# Mutating a helical minibinder against a bacterial peroxiredoxin

The target was a bacterial thioredoxin-dependent peroxiredoxin, a type of enzyme that reduces peroxides.

Target sequence: MSAIGTPAPEFTLTTKDGGTRSLAEYRGAPLVIVFFPFAFSPVCTDELCHLQDHTDTFEQFGASVVCISADSHYCLDAFARQESYDFELLSDRWPQAEVSRAYGVFDEREGCSLRHTVTVDAEGVIRDVSRAEMTEPREWDRLHDVLADLTRS

The site combined exposed loops with a neighbouring helical surface, and the binder was a 91-residue minibinder.

Starting design: MSKKELAKELRYIAFILSRILNGDFDEEKAKKLGDKAEEYYEKFDEASERLYKLAKEVVEKVPEGDKEELIEKAKELLDELVEEVKKIKNQ

The two are predicted to dock like this:
Amino acid sequence: MSAIGTPAPEFTLTTKDGGTRSLAEYRGAPLVIVFFPFAFSPVCTDELCHLQDHTDTFEQFGASVVCISADSHYCLDAFARQESYDFELLSDRWPQAEVSRAYGVFDEREGCSLRHTVTVDAEGVIRDVSRAEMTEPREWDRLHDVLADLTRS
Amino acid sequence: MSKKELAKELRYIAFILSRILNGDFDEEKAKKLGDKAEEYYEKFDEASERLYKLAKEVVEKVPEGDKEELIEKAKELLDELVEEVKKIKNQ
């Protein structure tokens, strides 16, 4: 479990088109990391559609959003195309969900990333962590409040 | 069946398929894919025929053990499912 006030674990993950993206590339602005279990699952599909509806909010605060799962980048590309997601999807498939494990959000039994949302500030420090149980919606309104607090002068 | 329910069924088939593509592969998942595709085909004879045939090809590849060929067919099926869901969403 990631701890508030500590540096976010570093990552370099595969983008849906086979390139790479690292945590360090987000320095200078807030980053919202959305871990999710499975591409195409009904719960994850619906949740990421709701996240898509909030993308203007993130841009209002200058924040980036990335969604991370242990699906292959192939599956993530198809998923984004099917649902027309505009946010970045990153594959933690190789080597064995190492980033999800470093954030403490990997479910060994199901072989997937748990439904955690981790908010990281412009300096790479964890400022908020929330978890949704499988049957519960994520609290996107809470995320707005977190970002508003982070960007307040 | 409403278009919303149809899209939900196609997404569930895509979900099973994505688990296979991610290496969560076994004959139980292949059986689920085949059963679901057959159920879908029985409900939507004309629109589902291509999807059903591709799903059957994927299911047949499981016991053959040729992982590369299985992955290739599964990608083709996934691409078809994605396009069908997009069509339904845009109606």

All structures and outcomes here came from computational predictions of the interface, and none was measured.

Initially, the binder's helix 1 laid Ala14, Phe15 and Ser18 against target Phe40, while its Asn22 hydrogen-bonded to target Asp71, Ser72 and Arg93. Helix 4 ran along the target surface bearing Tyr74, Ala78, Arg81, Gln82 and Glu83. Every mutation below is in the binder, and each mutant was made from the running best, beginning with this design.

## Ala14Phe and Phe15Met

Checked in silico, Ala14Phe with Phe15Met looked like a large downgrade. Binder Ala14 had rested on target Phe40, and binder Phe15 on target Phe38, Phe40 and Ser41. The mutant could not be placed reliably. Crowding at 14 or loss of the ring at 15 might have been responsible.

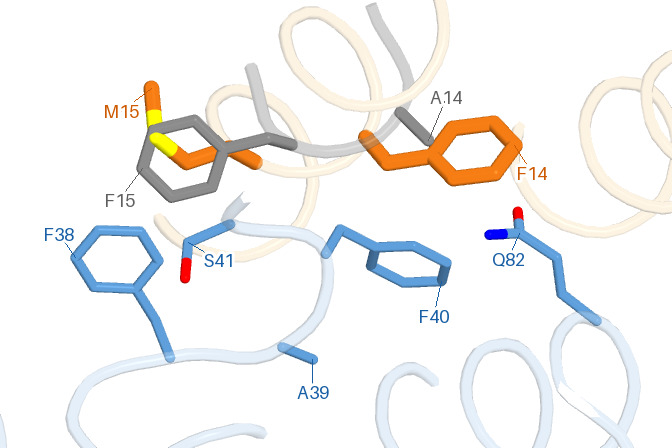
Phe15Met and Ala14Phe near target Phe38, Phe40 and Ser41, with old side chains gray, new ones orange and target residues blue. Only one of the repeated predictions is pictured each time, with dashes for its possible hydrogen bonds; the text counts only contacts that most of the models share.

## Arg19Tyr and Val82Gly

With Arg19Tyr and Val82Gly, the binder was expected to bind less tightly. Tyr19 lost the arginine's contact with target Phe38. Binder Val82 had packed against target Ala78, Arg81 and Gln82, whereas glycine only grazed Gln82. Helix 4 lost neighbouring contacts too, which apparently outweighed gains such as a salt bridge from binder Asp24 to target Arg93.

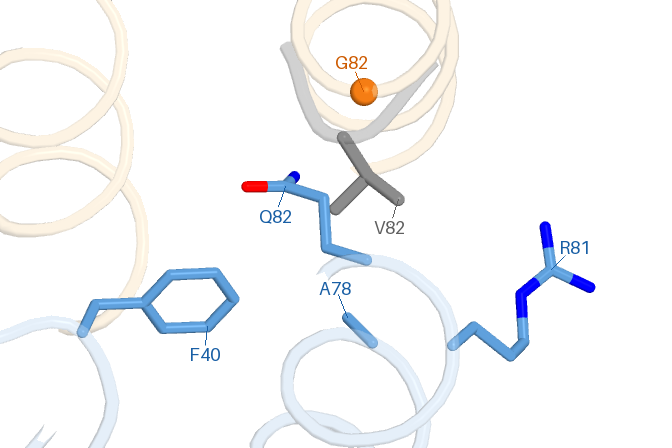
Val82Gly beside target Ala78, Arg81 and Gln82.

## Arg11Asp

Applying Arg11Asp was predicted to send binding down sharply. The arginine had formed a salt bridge with target Glu83. The mutant's pose was uncertain, but an acid facing that glutamate would plausibly have turned attraction into repulsion.

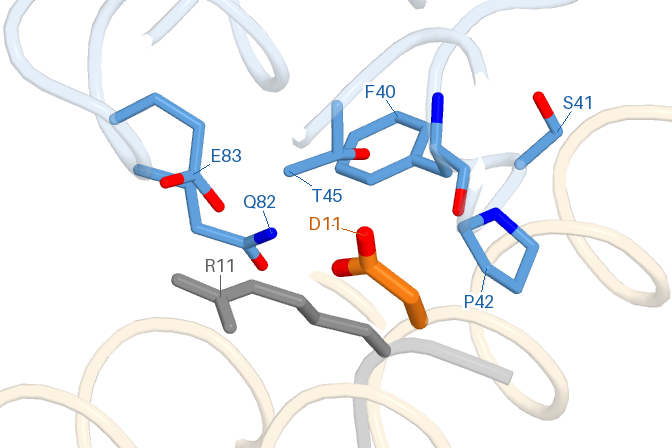
Arg11Asp, laid onto the earlier design's pose, near target Phe40, Thr45 and Glu83.

## Ala14Leu, Asn22Leu, Lys75Ser and Leu81Val

Compared with the running best, the binder carrying Ala14Leu, Asn22Leu, Lys75Ser and Leu81Val showed a large loss of predicted affinity. No dependable pose emerged. Leucine could not have reproduced the side-chain hydrogen bonding of binder Asn22, but the positions touching target Phe40, Tyr74 and, marginally, Gln82 changed too, so the cause remained open.

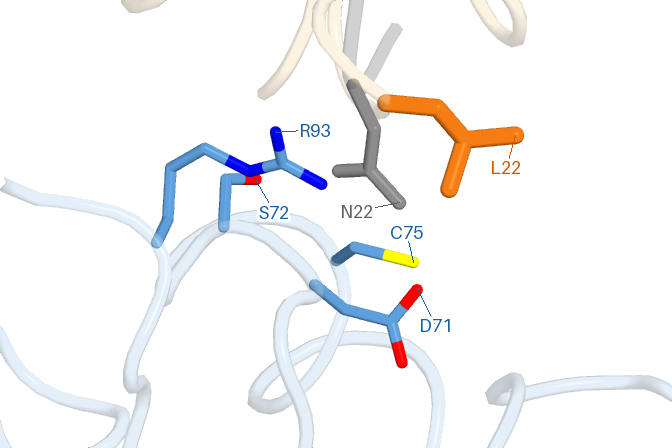
Asn22Leu beside target Asp71, Ser72 and Arg93.

## Phe15Thr and Lys86His

Once the binder acquired Phe15Thr and Lys86His, the complex was predicted to be less stable, and its geometry was unresolved. Threonine offered much less nonpolar surface to target Phe38 and Phe40, and histidine may not have matched the lysine's packing against target Gln82.

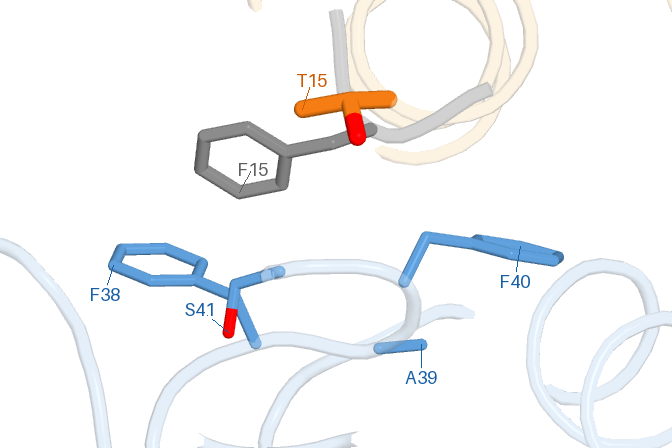
Phe15Thr beside target Phe38, Phe40 and Ser41.

## Phe15Ile

For Phe15Ile alone, computed affinity worsened greatly, and the binder had no trustworthy placement. Isoleucine kept the position hydrophobic but lacked the ring that had spanned target Phe38, Phe40 and Ser41. In this background, the interface seemed to depend on that reach.

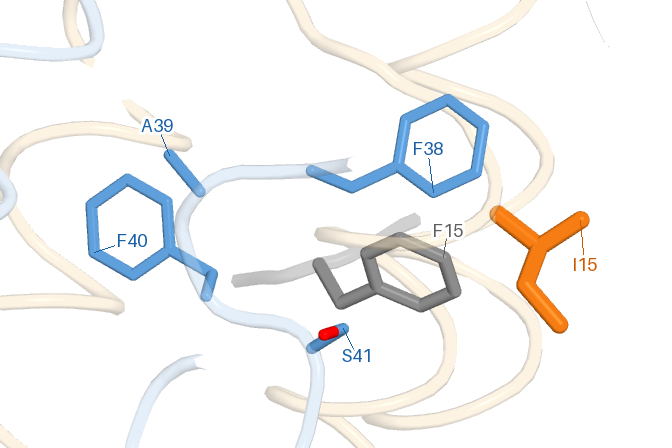
Phe15Ile, laid onto the earlier design's pose, near target Phe38, Phe40 and Ser41.

## Arg11Tyr, Asn22Gly, Lys75Gln and Asp79Asn

In silico, Arg11Tyr, Asn22Gly, Lys75Gln and Asp79Asn together looked like a major downgrade. They removed the charges paired with target Glu83 and Arg81, deleted the amide beside target Asp71, and replaced the lysine lying on target Tyr74. With so much altered and no reliable pose, no single mutation could be blamed.

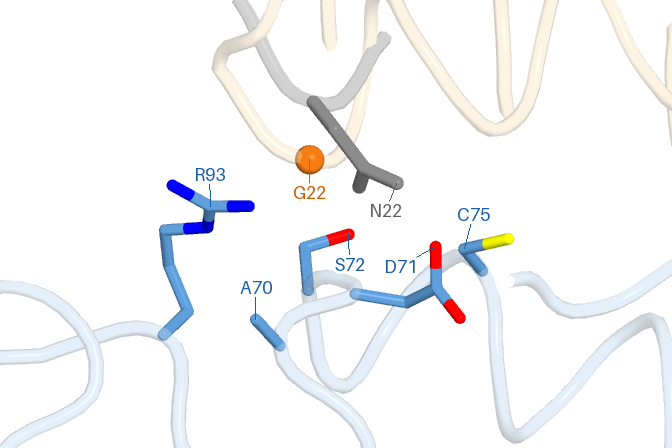
Asn22Gly near target Asp71, Ser72 and Arg93.

## Ala14Val

With Ala14Val, the binder was expected to bind far less tightly, and the model settled on no clear pose. Valine branches close to the backbone, so it may have been awkward both within the helix and against target Phe40, where alanine had fitted.

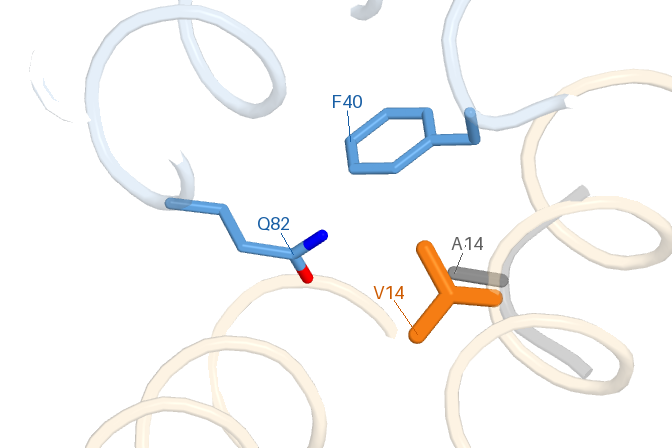
Ala14Val beside target Phe40 and Gln82.

## Ala14Gln

Applying Ala14Gln was predicted to raise binding. Glutamine kept the packing on target Phe40 and added a hydrogen bond to target Gln82, while binder Leu78 gained contact with target Cys75. Size alone therefore could not explain the valine result. A side chain that was slim near the backbone and polar at its tip apparently suited this spot. This mutant became the running best.

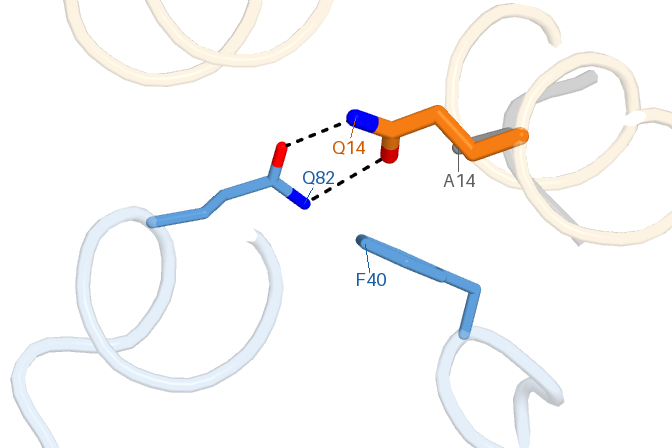
Ala14Gln beside target Phe40 and Gln82.

## Arg11Gln

Relative to the running best, the binder carrying Arg11Gln showed essentially no change in predicted affinity. A hydrogen bond replaced the salt bridge to target Glu83, and contacts from binder Leu78 to target Cys75 and from binder Lys89 to the target Gln82 backbone lapsed. A positive charge at 11 thus seemed dispensable here. The mutation was not carried forward at this step.

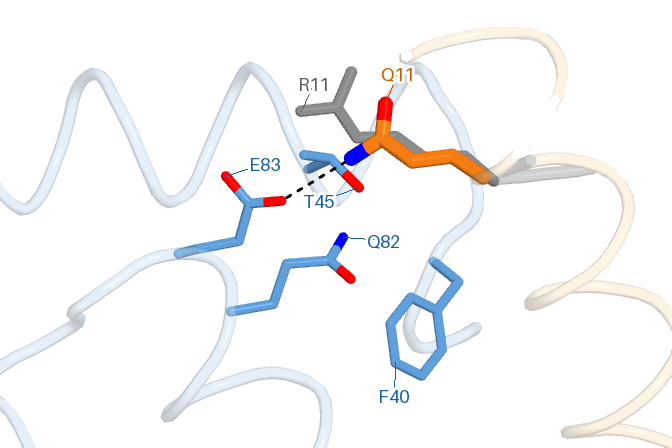
Arg11Gln near target Thr45, Gln82 and Glu83.

## Arg11Leu and Asn22Tyr

With Arg11Leu and Asn22Tyr introduced, the modelled complex was much less stable and had no well-defined arrangement. Leucine offered target Glu83 no polar partner, and tyrosine may have been too bulky for the loop at target Asp71 and Ser72, where asparagine had hydrogen-bonded.

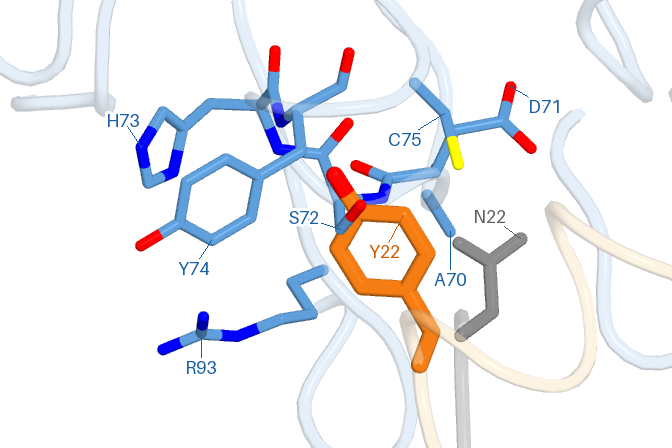
Asn22Tyr, laid onto the earlier design's pose, near target Asp71, Ser72 and Arg93.

## Leu6Glu, Arg11Gln, Phe15Ile and Glu72Lys

For Leu6Glu, Arg11Gln, Phe15Ile and Glu72Lys together, computed affinity improved. Binder Gln11 now hydrogen-bonded to target Thr45 and the backbone of target Phe40, leaving Glu83. Binder Ile15 packed against target Phe40 and Ser41 but no longer reached Phe38. Binder positions 6 and 72 made no persistent target contact before or after.

Phe15Ile had been very costly in the starting design, so context evidently mattered. Perhaps the binder's Gln11 and Gln14 anchored the helix well enough to spare the ring, although no mutation could be credited separately. All four were carried into the new running best.

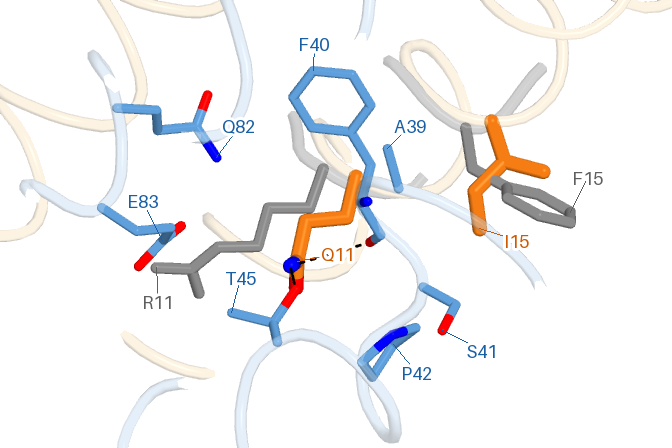
Phe15Ile and Arg11Gln near target Phe40, Ser41, Thr45 and Glu83.

## Leu21Val and Asn22Asp

Checked computationally, Leu21Val with Asn22Asp looked like an upgrade. Valine preserved the contact with target Cys75. Binder Asp22 gave up the hydrogen bond to target Asp71 but kept the one to the target Ser72 backbone. It also bonded to and packed against the serine itself, while its own backbone bonded to target Arg93.

The closer engagement of the serine may have outweighed the like charges now adjacent: binder Asp22 near target Asp71, and binder Arg19 near target Arg93. The pair was kept in the new running best, with their separate contributions unknown.

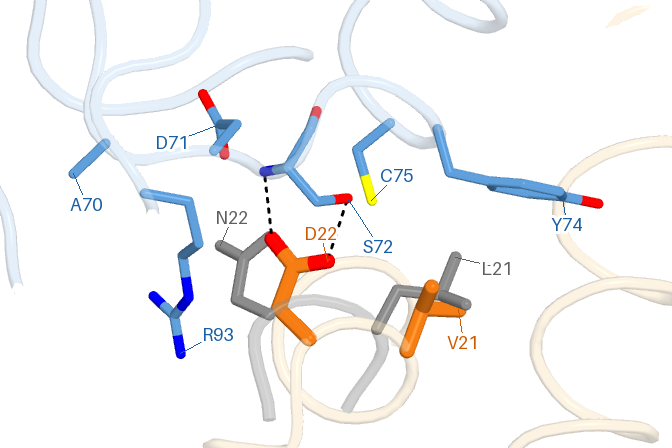
Asn22Asp and Leu21Val near target Asp71, Ser72, Cys75 and Arg93.

## Asp22Leu and Asp79Trp

With Asp22Leu and Asp79Trp, the binder was expected to bind much less tightly, and its position was uncertain. Leucine could not have sustained the side-chain hydrogen bonds to target Ser72. Tryptophan displaced an aspartate that had hydrogen-bonded to target Tyr74 and paired with target Arg81. Either loss could have mattered.

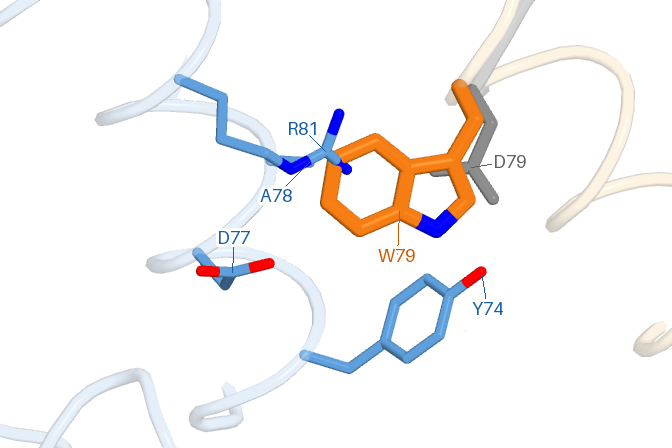
Asp79Trp, laid onto the earlier design's pose, near target Tyr74 and Arg81.

## Gln11His and Lys75Val

Applying Gln11His and Lys75Val was predicted to lower binding steeply. Histidine kept the hydrogen bond to the target Phe40 backbone but merely packed against target Thr45, and valine lost the lysine's contact with target Tyr74. Binder Lys8 also left target Pro42, and binder Asp79 lost its bond to Tyr74. The interface seemed to have loosened along both helices.

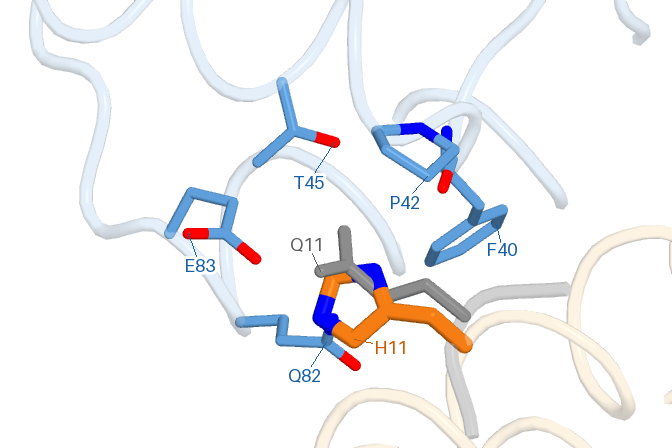
Gln11His near target Phe40, Pro42 and Thr45.

## Ser18Glu and Val85Ile

Against the running best, the binder carrying Ser18Glu and Val85Ile showed a severe loss of predicted affinity, with no credible pose. Binder Ser18 had sat against target Phe40 and Cys75, probably a poor place for a longer, charged side chain. The milder change beside target Gln82 could not be ruled out, however.

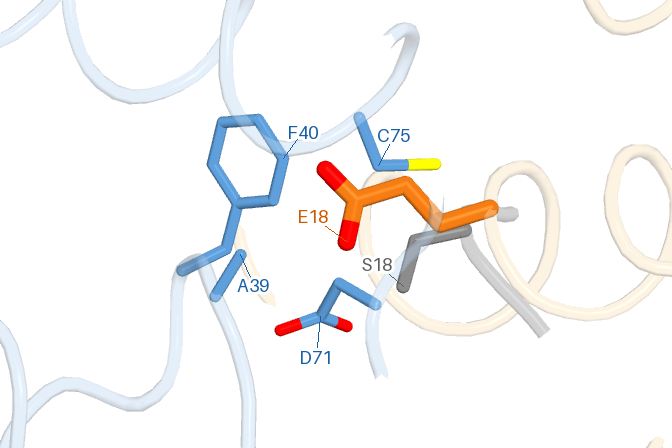
Ser18Glu, laid onto the earlier design's pose, near target Phe40, Asp71 and Cys75.

## Gln11His, Arg19Leu, Asp22Glu and Val85Ala

Once the binder acquired Gln11His, Arg19Leu, Asp22Glu and Val85Ala, the complex was predicted to be far less stable and could not be modelled with confidence. Glutamate kept the charge at 22, but its extra length may have spoiled the fit to target Ser72. Contacts with target Thr45, Phe38 and Gln82 were also at stake, so that explanation remained tentative.

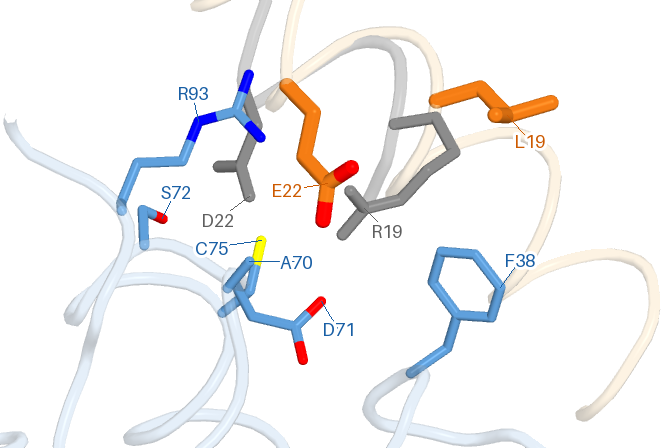
Asp22Glu and Arg19Leu near target Phe38, Asp71, Ser72 and Arg93.

## The best design

The best design overall carried Leu6Glu, Arg11Gln, Ala14Gln, Phe15Ile, Leu21Val, Asn22Asp and Glu72Lys. It was predicted to bind far better than the starting design, and its interface was modelled with confidence.

Final sequence: MSKKEEAKELQYIQIILSRIVDGDFDEEKAKKLGDKAEEYYEKFDEASERLYKLAKEVVEKVPEGDKEELIKKAKELLDELVEEVKKIKNQ

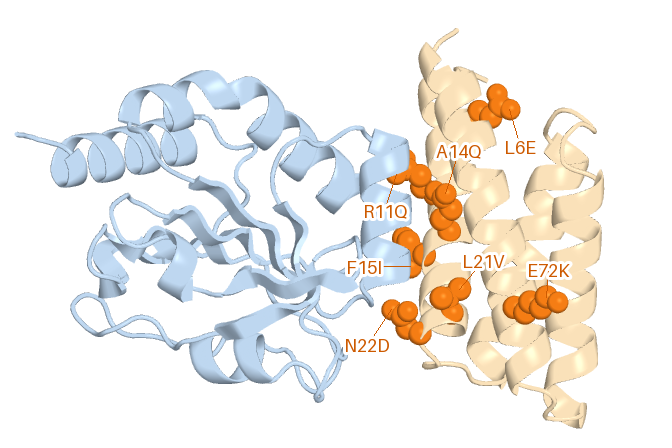
The whole final complex, with the target pale blue, the binder pale orange and side chains that differ from the start as orange spheres.

## What this target wants from a binder

The predictions favored close packing around target Phe40, edged with hydrogen bonds. On helix 1, the clearest preference was glutamine at binder position 14, lying on Phe40 and reaching target Gln82. Glutamine at 11 could bond to the same target loop and to Thr45. Position 15 suited a hydrophobe, though isoleucine was favored only alongside other changes, including those glutamines. Small Ser18 and nonpolar Val21 covered target Cys75, and position 22 suited a short hydrogen-bonding side chain, aspartate or asparagine, at target Ser72.

On helix 4, the favored designs retained Lys75 against target Tyr74, hydrophobic Leu78 and Val82 against target Ala78, and Asp79 and Lys89 paired with target Arg81 and Glu83, respectively. These preferences were less firmly established, since none was tested alone.

The predictions argued most directly against aspartate at binder position 11, valine at 14, and isoleucine at 15 without supporting changes. Combined mutants also cautioned against glutamate at 18, larger side chains or glycine at 22, and trimming the helix 4 side chains that rested on the target.